The target is a protein annotated as an RxLR effector, and the sequence used here may be just one domain of it.

Target sequence: MAKKTPMQRVKEEYGSKEALAEKVLGVLDRPEDEEAVAAFENNVKTMSNRKLLRLWDAHQLMTSKFGTKAKLVDAITNARFKGGNEDYARKLGTFTLPRLLDVARQHNLIKISELPRL

Starting binder, a helical miniprotein of 67 residues: MTRADKTALDNEMDDLADENGLSDRDRRRFLRGVRAINRKYAGLSKASVRRILLDFLAAFVAAVRAQ

Co-folded model of the target and the binder:
Amino acid sequence: MAKKTPMQRVKEEYGSKEALAEKVLGVLDRPEDEEAVAAFENNVKTMSNRKLLRLWDAHQLMTSKFGTKAKLVDAITNARFKGGNEDYARKLGTFTLPRLLDVARQHNLIKISELPRL
Amino acid sequence: MTRADKTALDNEMDDLADENGLSDRDRRRFLRGVRAINRKYAGLSKASVRRILLDFLAAFVAAVRAQ
Repeated sequence: MAKKTPMQRVKEEYGSKEALAEKVLGVLDRPEDEEAVAAFENNVKTMSNRKLLRLWDAHQLMTSKFGTKAKLVDAITNARFKGGNEDYARKLGTFTLPRLLDVARQHNLIKISELPRL
Repeated sequence: MTRADKTALDNEMDDLADENGLSDRDRRRFLRGVRAINRKYAGLSKASVRRILLDFLAAFVAAVRAQ
């Protein structure tokens, strides 16, 4: 089956790039420093359709399979370290969600077929 | 140009490649060129580099369509 382009998918599923960017902005970890917030928001708003879709699809998968980022981190941590590991969990907390989901796939917590594809 | 400027230009060119109907293979080839141009002309303004990138896009698309 012919695959929709990122532009077509954004238009058809979200209406506009701006609408999708607002959704992505609402689900990414925000910086605590008020001076960094404007740069963070500008970075999200200037992302390509392809990058925005990758982040949003990753969030939807995370929510569907794990519920929250914290639960995803805990699942990976416990797969690697029975009984947990606070330092490892903290390191995982610095990863982007697509990277976290790939680590989850490496530990067989999700199938490669479930990862977002663009 | 700043790092943010380079990222913004890369993102803009990715969207323009999509709008011009480039295949995934051709888009990746094009974006490698975009990153090289951003590095080569990092000392110029964002506006100047953007003009170079738009000329590159036009030439790249024309070459692909002539194949």

The site centers on target residues T46 to R50, where a short loop at M47 and S48 links two helices, and takes in M7 and K17 nearby. The binder meets it mainly with its first helix. Each step mutates the parent sequence, meaning the best design so far, and is judged against it. All structures and effects described here come from computer modelling, and none has been measured.

Step 1 is N11R+D14N. Binder N11 hydrogen-bonds to the backbone of target T46 and lies against T46, M47 and S48, while binder D14 hydrogen-bonds to S48 and forms a salt bridge with R50. The sequence containing N11R+D14N is predicted to bind much more loosely. No reliable binding pose emerges. Trading an acid for an added positive charge near target R50 may be costly, though the two mutations cannot be separated.

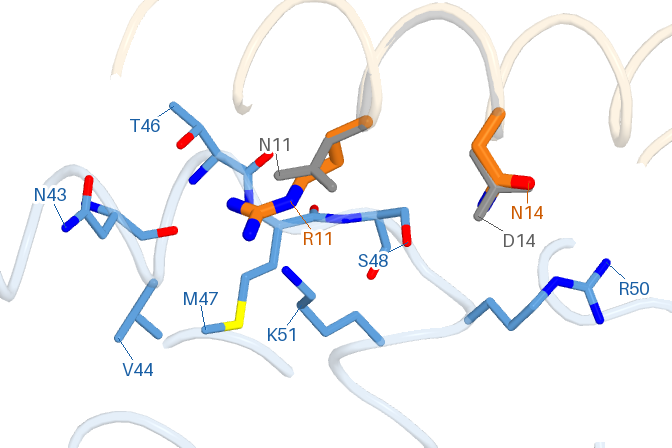
N11R+D14N laid onto the parent's pose near target T46, M47, S48 and R50, with old side chains gray, new ones orange and target residues blue. Dashes in these pictures mark polar contacts in a single prediction; the discussion ignores those that don't recur across predictions.

Step 2 is D18S+E19W. Binder D18 hydrogen-bonds to the backbone of target M7, and binder E19 rests against the same methionine. The predicted consequence is greatly weakened binding, with no dependable placement on the target. Serine may be too short for the hydrogen bond, or tryptophan too bulky for the space.

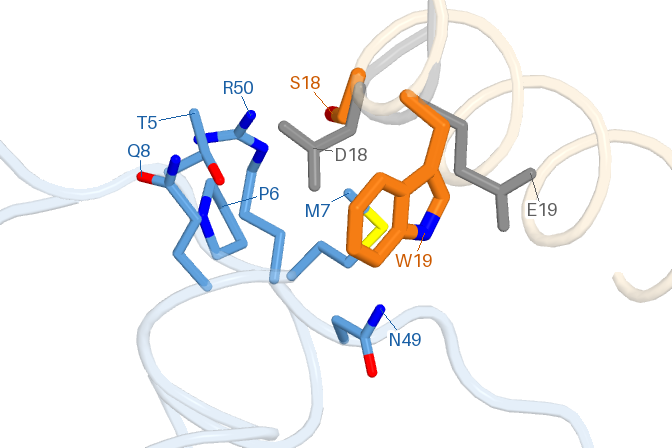
D18S+E19W laid onto the parent's pose near target T5, P6 and M7.

Step 3 is D15E. Binder D15 forms a salt bridge with target K17, sits against S48 and N49, and hydrogen-bonds to both the backbone and side chain of N49. Following D15E, the binder is expected to bind far less tightly, and its position becomes uncertain. Glutamate keeps the charge and adds just one methylene group, which suggests that this network needs the carboxylate at a precise distance from the helix.

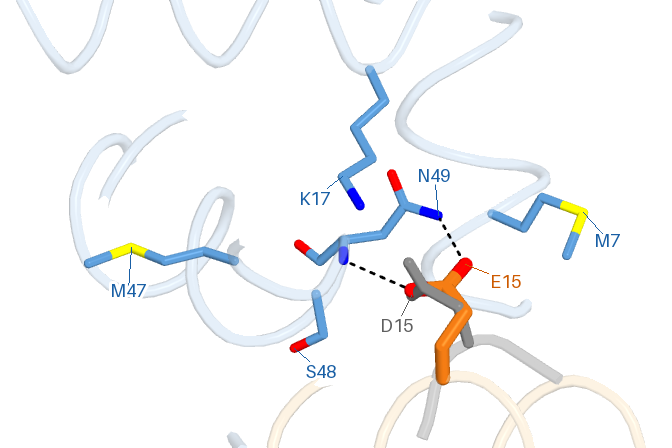
D15E with target K17, S48 and N49.

Step 4 is D18E, lengthening the binder residue that hydrogen-bonds to the backbone of target M7. Given D18E, predicted binding drops. E18 keeps that bond, adds one to target T5 and leans on T5, P6 and M7, but binder D14 loses its hydrogen bond to S48. The longer side chain may nudge the helix, gaining contacts at the edge at the expense of a central one.

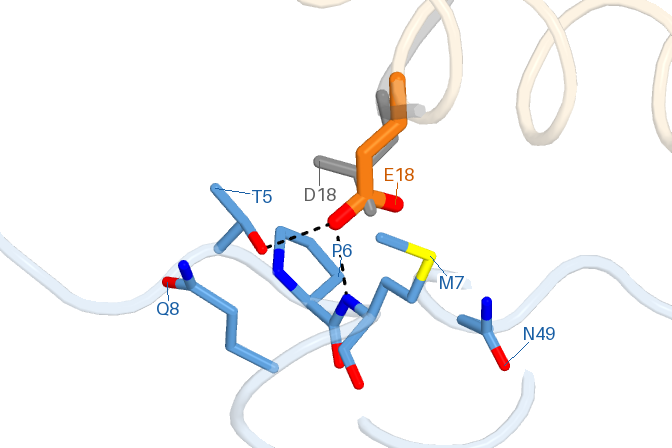
D18E with target T5, P6 and M7.

Step 5 is N11D+D18H, changing the binder residues that hydrogen-bond to the target backbone at T46 and M7. Once this variant is considered, binding is expected to decrease sharply, and no convincing complex forms in the model. Aspartate has asparagine's shape but cannot donate a hydrogen bond to a backbone carbonyl. That could matter, as could the histidine ring at 18.

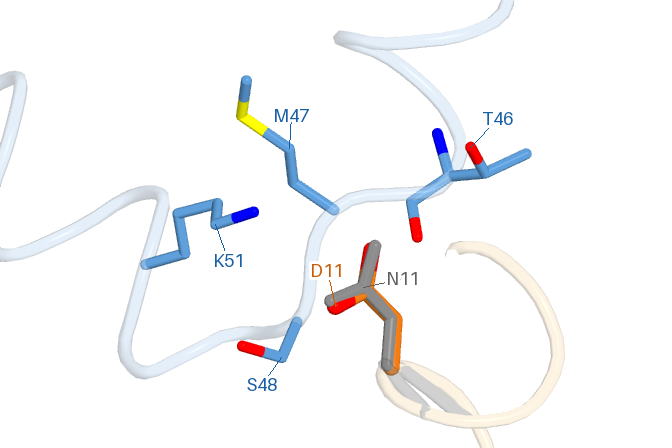
N11D laid onto the parent's pose near target T46, M47 and S48.

Step 6 is D15N+R27I. Binder D15 ties together target K17 and N49, while R27, on the binder's second helix, lies against the like-charged target R50. Calculations indicate that the pair strongly disfavors complex formation, leaving no trustworthy pose. Asparagine cannot form the salt bridge to K17, a plausible cause, although isoleucine may contribute too.

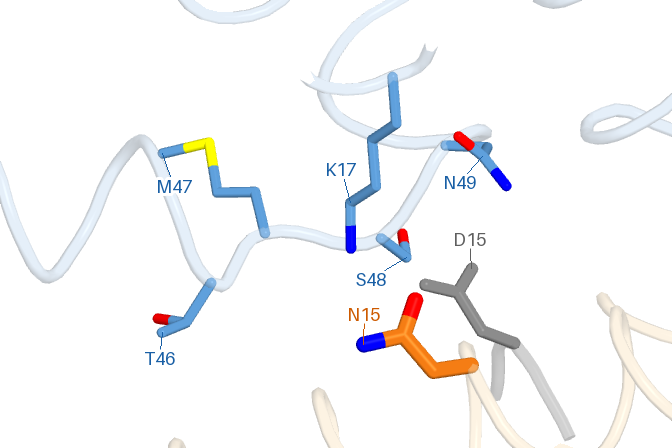
D15N with target K17, S48 and N49.

Step 7 is D14S+D15Y, replacing the binder aspartates that pair with target R50 and K17 and both touch S48. The sequence containing D14S+D15Y is predicted to bind far more loosely, with no settled orientation. Neither new side chain is charged, so losing both salt bridges is a likely factor.

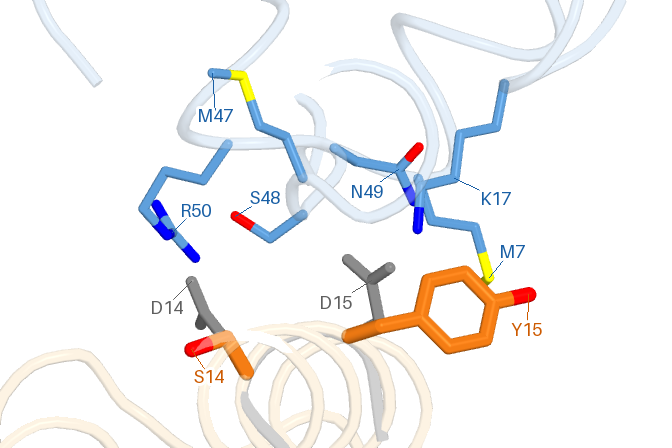
D14S+D15Y laid onto the parent's pose near target K17, S48, N49 and R50.

Step 8 is N11H+D18E. Binder N11 nestles against target T46 to S48, and D18 bonds to the backbone of M7. The computed consequence is severely weakened binding, and the binder cannot be placed reliably. D18E alone has a milder cost, so histidine appears to add damage, perhaps because its ring fits poorly where the small amide sits.

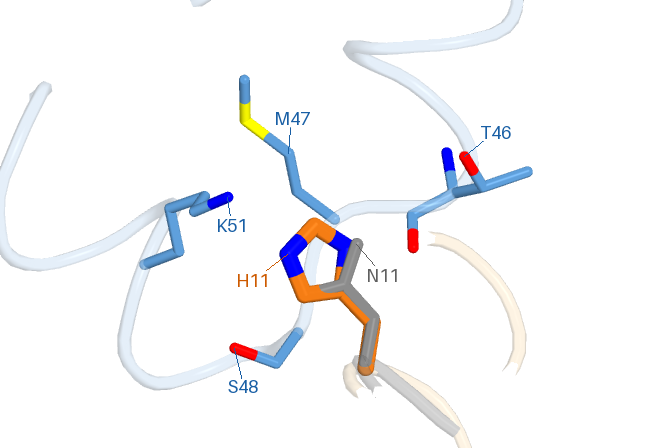
N11H laid onto the parent's pose near target T46, M47 and S48.

Step 9 is D15Y alone, at the binder position that engages target K17, S48 and N49. Following D15Y, the binder is predicted to bind much less tightly, without a credible pose. A large, neutral ring probably cannot stand in for a compact carboxylate here. This mutation would be enough to account for the result of step 7, which therefore says little about D14S.

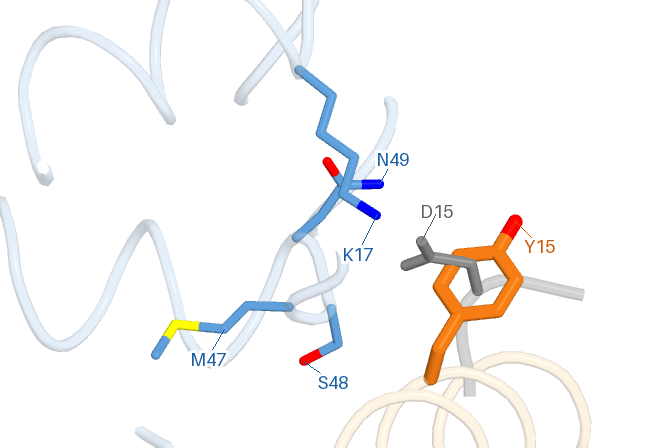
D15Y with target K17, M47, S48 and N49.

Step 10 is D18E+E19F, altering both binder residues that touch target M7. Given this pair, modelled binding drops steeply and no clear pose remains. The loss exceeds that of D18E alone, suggesting that an aromatic ring at 19 is unwelcome, at least beside E18, even though methionine often packs well with aromatics.

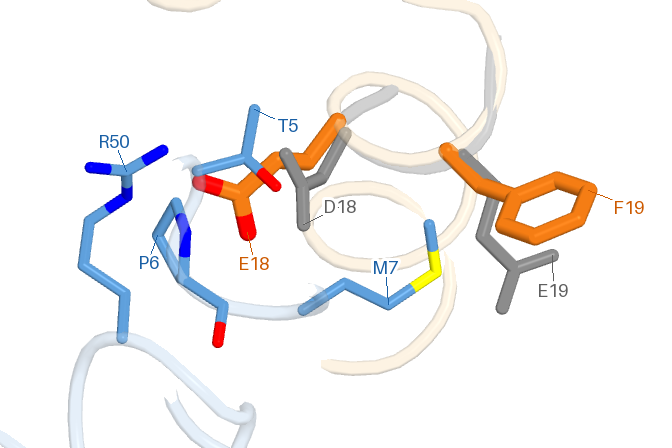
D18E+E19F laid onto the parent's pose near target T5, P6 and M7.

Step 11 is A8E. Binder A8, on the first helix, has no lasting contact with the target. With this variant, binding is expected to increase. E8 hydrogen-bonds to target N42 and lies against T46. Glutamate apparently reaches a polar partner that alanine cannot, extending the interface along the same face of the helix. A8E joins the parent sequence.

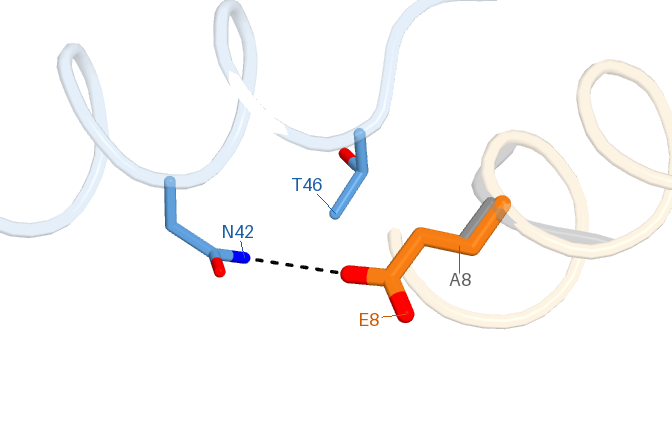
A8E with target N42 and T46.

Step 12 is D14E+K40R. Binder D14 hydrogen-bonds to target S48 and pairs with R50, whereas K40, on the second helix, makes no consistent contact. Calculations indicate that the pair favors complex formation. E14 keeps the bond to S48 and rests against R50, though without the salt bridge, and R40 stays clear of the target. Elsewhere, binder E19 gains packing and a hydrogen bond with target T5, while binder D24 loses a salt bridge to target K3. The interface may have settled into a better fit, but neither mutation is isolated. Both are carried forward.

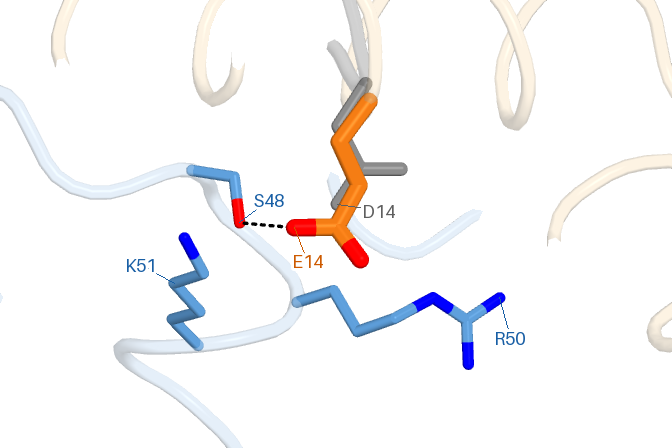
D14E with target S48, R50 and K51.

Step 13 is D5E+D10A. Binder D5 does not engage the target, and D10 only grazes target K51. The sequence containing D5E+D10A is predicted to bind with about the same tightness. Neither new residue makes a persistent contact, so the brush with K51 seems dispensable. The parent sequence stays as it is.

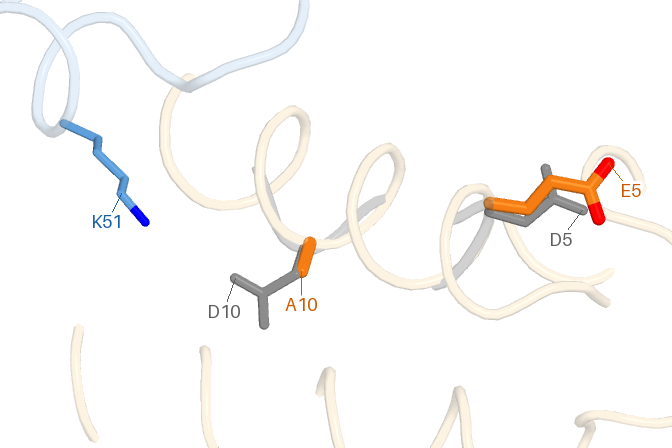
D5E+D10A with target K51.

Step 14 is D18Q. In the current parent sequence, binder D18 lies against target P6 and forms a salt bridge with R50. The predicted consequence is greatly weakened binding, with no reliable pose. Glutamine is both neutral and longer. Since even glutamate is unfavorable in step 4, charge and reach probably both count here.

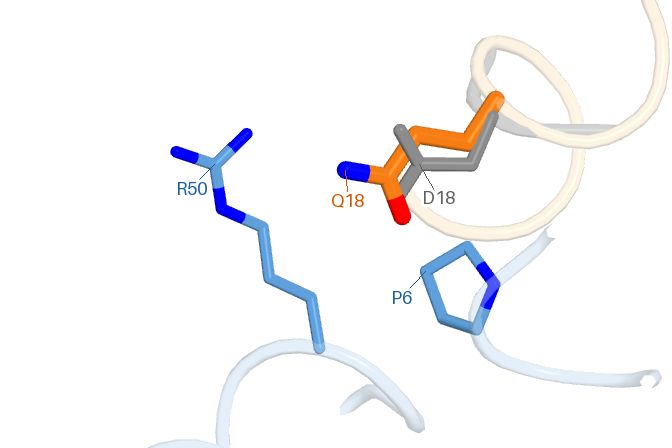
D18Q with target P6 and R50.

Step 15 is K6M, at a binder position with no regular target contact. Following K6M, the binder is expected to bind about as tightly as the parent sequence. Methionine finds no partner either, which likely explains the indifference, and it is not kept.

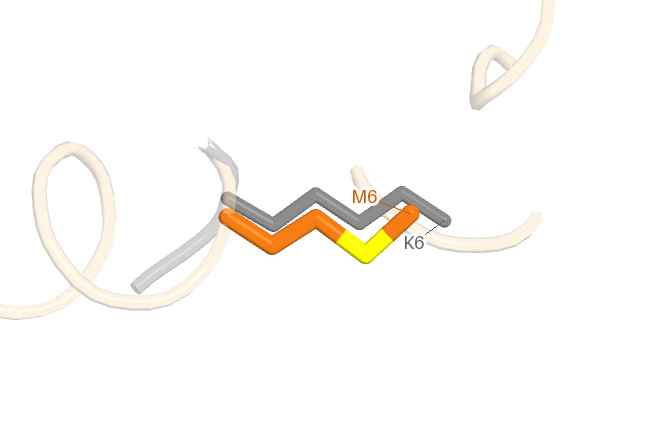
K6M, with no target residue close enough to be drawn.

Step 16 is D15S+R27F. Binder D15 holds target K17 and N49, and binder R27 lies alongside target R50. Given this pair, predicted binding drops heavily and the binder's placement is unresolved. Serine lacks aspartate's charge and reach, which fits the other losses at 15, so little can be inferred about phenylalanine.

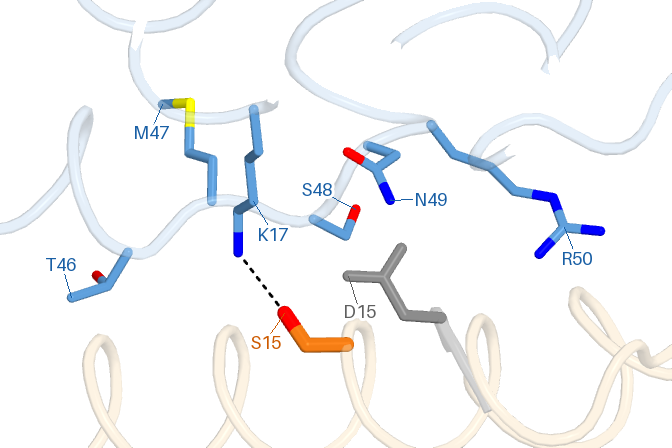
D15S with target K17, S48, N49 and R50.

Step 17 is D5E+D55P. Neither binder residue, in the first and third helices respectively, has a steady hold on the target. With this variant, binding is expected to increase. E5 and P55 remain out of contact, so the interface offers no explanation. D5E also appears in the neutral step 13, but neither mutation is tested alone, and proline's tendency to disrupt helices calls for caution. Both enter the parent sequence.

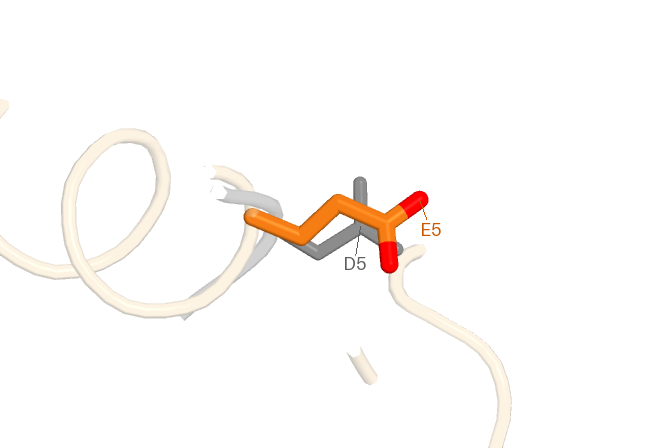
D5E, with no target residue close enough to be drawn.

Step 18 is E14Q+R27Y. Binder E14 hydrogen-bonds to target S48 and touches S48 and R50, while binder R27 sits close to R50. Calculations indicate that the pair disfavors complex formation. Q14 keeps its hold on S48 but no longer touches R50, and Y27 lies against R50 and hydrogen-bonds to it. Removing an arginine–arginine clash of charges might be expected to help, so the lost acid may outweigh it, though tyrosine could share the blame.

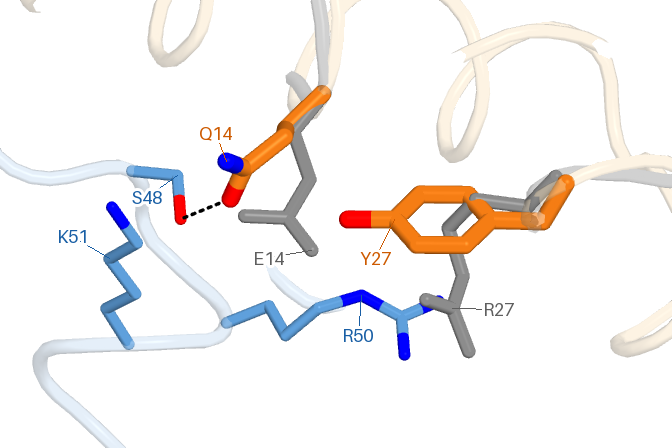
E14Q+R27Y with target S48 and R50.

Step 19 is E14T+D18V. Binder E14 contacts target S48 and R50, and binder D18 contacts P6 and pairs with R50. The sequence containing E14T+D18V is predicted to bind far more loosely, with no dependable pose. It removes two acids beside R50 and introduces β-branched residues that suit helices poorly, and either effect could contribute.

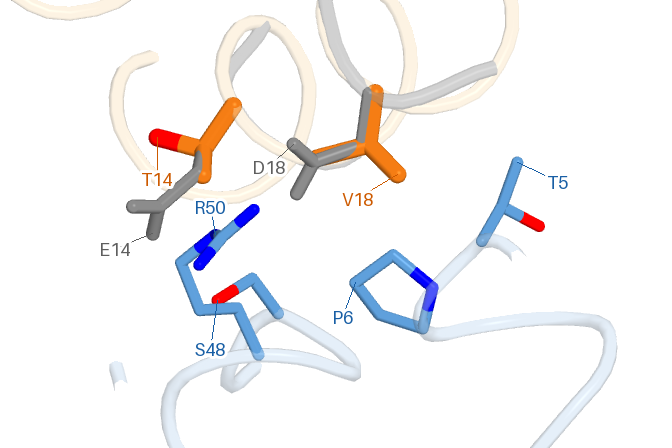
E14T+D18V laid onto the parent's pose near target P6, S48 and R50.

The best design overall is the one from step 17, carrying D5E+A8E+D14E+K40R+D55P. It is predicted to bind much more tightly than the starting binder, with a confidently modelled interface.

Final sequence: MTRAEKTELDNEMEDLADENGLSDRDRRRFLRGVRAINRRYAGLSKASVRRILLPFLAAFVAAVRAQ

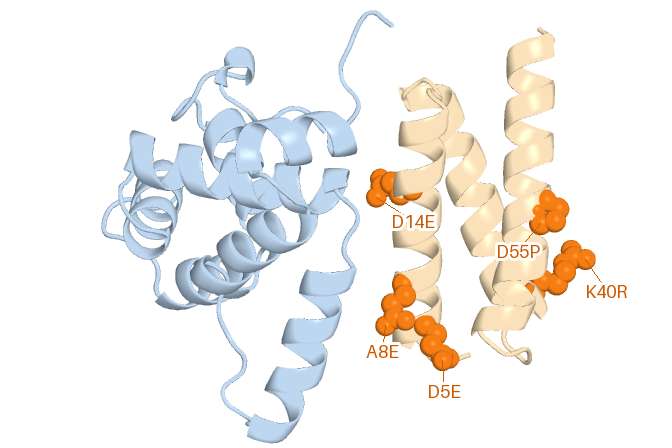
The final complex, with the target pale blue, the binder pale orange and side chains that differ from the start as orange spheres.

For this target, the predictions favor a helix with a polar, largely acidic face, with each side chain matched in length to its partner. The clearest requirements are aspartate at binder position 15, joining target K17 and N49, and aspartate at 18, against P6 and R50. Even glutamate is disfavored at both. Glutamate at 8 usefully reaches target N42 and T46.

On the less direct evidence of paired mutations, the predictions also favor asparagine at binder position 11 for the T46 backbone, an acid at 14 beside S48 and R50, and glutamate at 19 against T5 and M7. Binder R27 remains beside target R50 despite their like charges, and its replacements are never tested alone. E5, R40 and P55 come with predicted gains but have no evident role at the interface. The changes to avoid are neutralizing the acids that face target K17 and R50, lengthening the two key aspartates, and putting bulky rings into this closely fitted polar surface.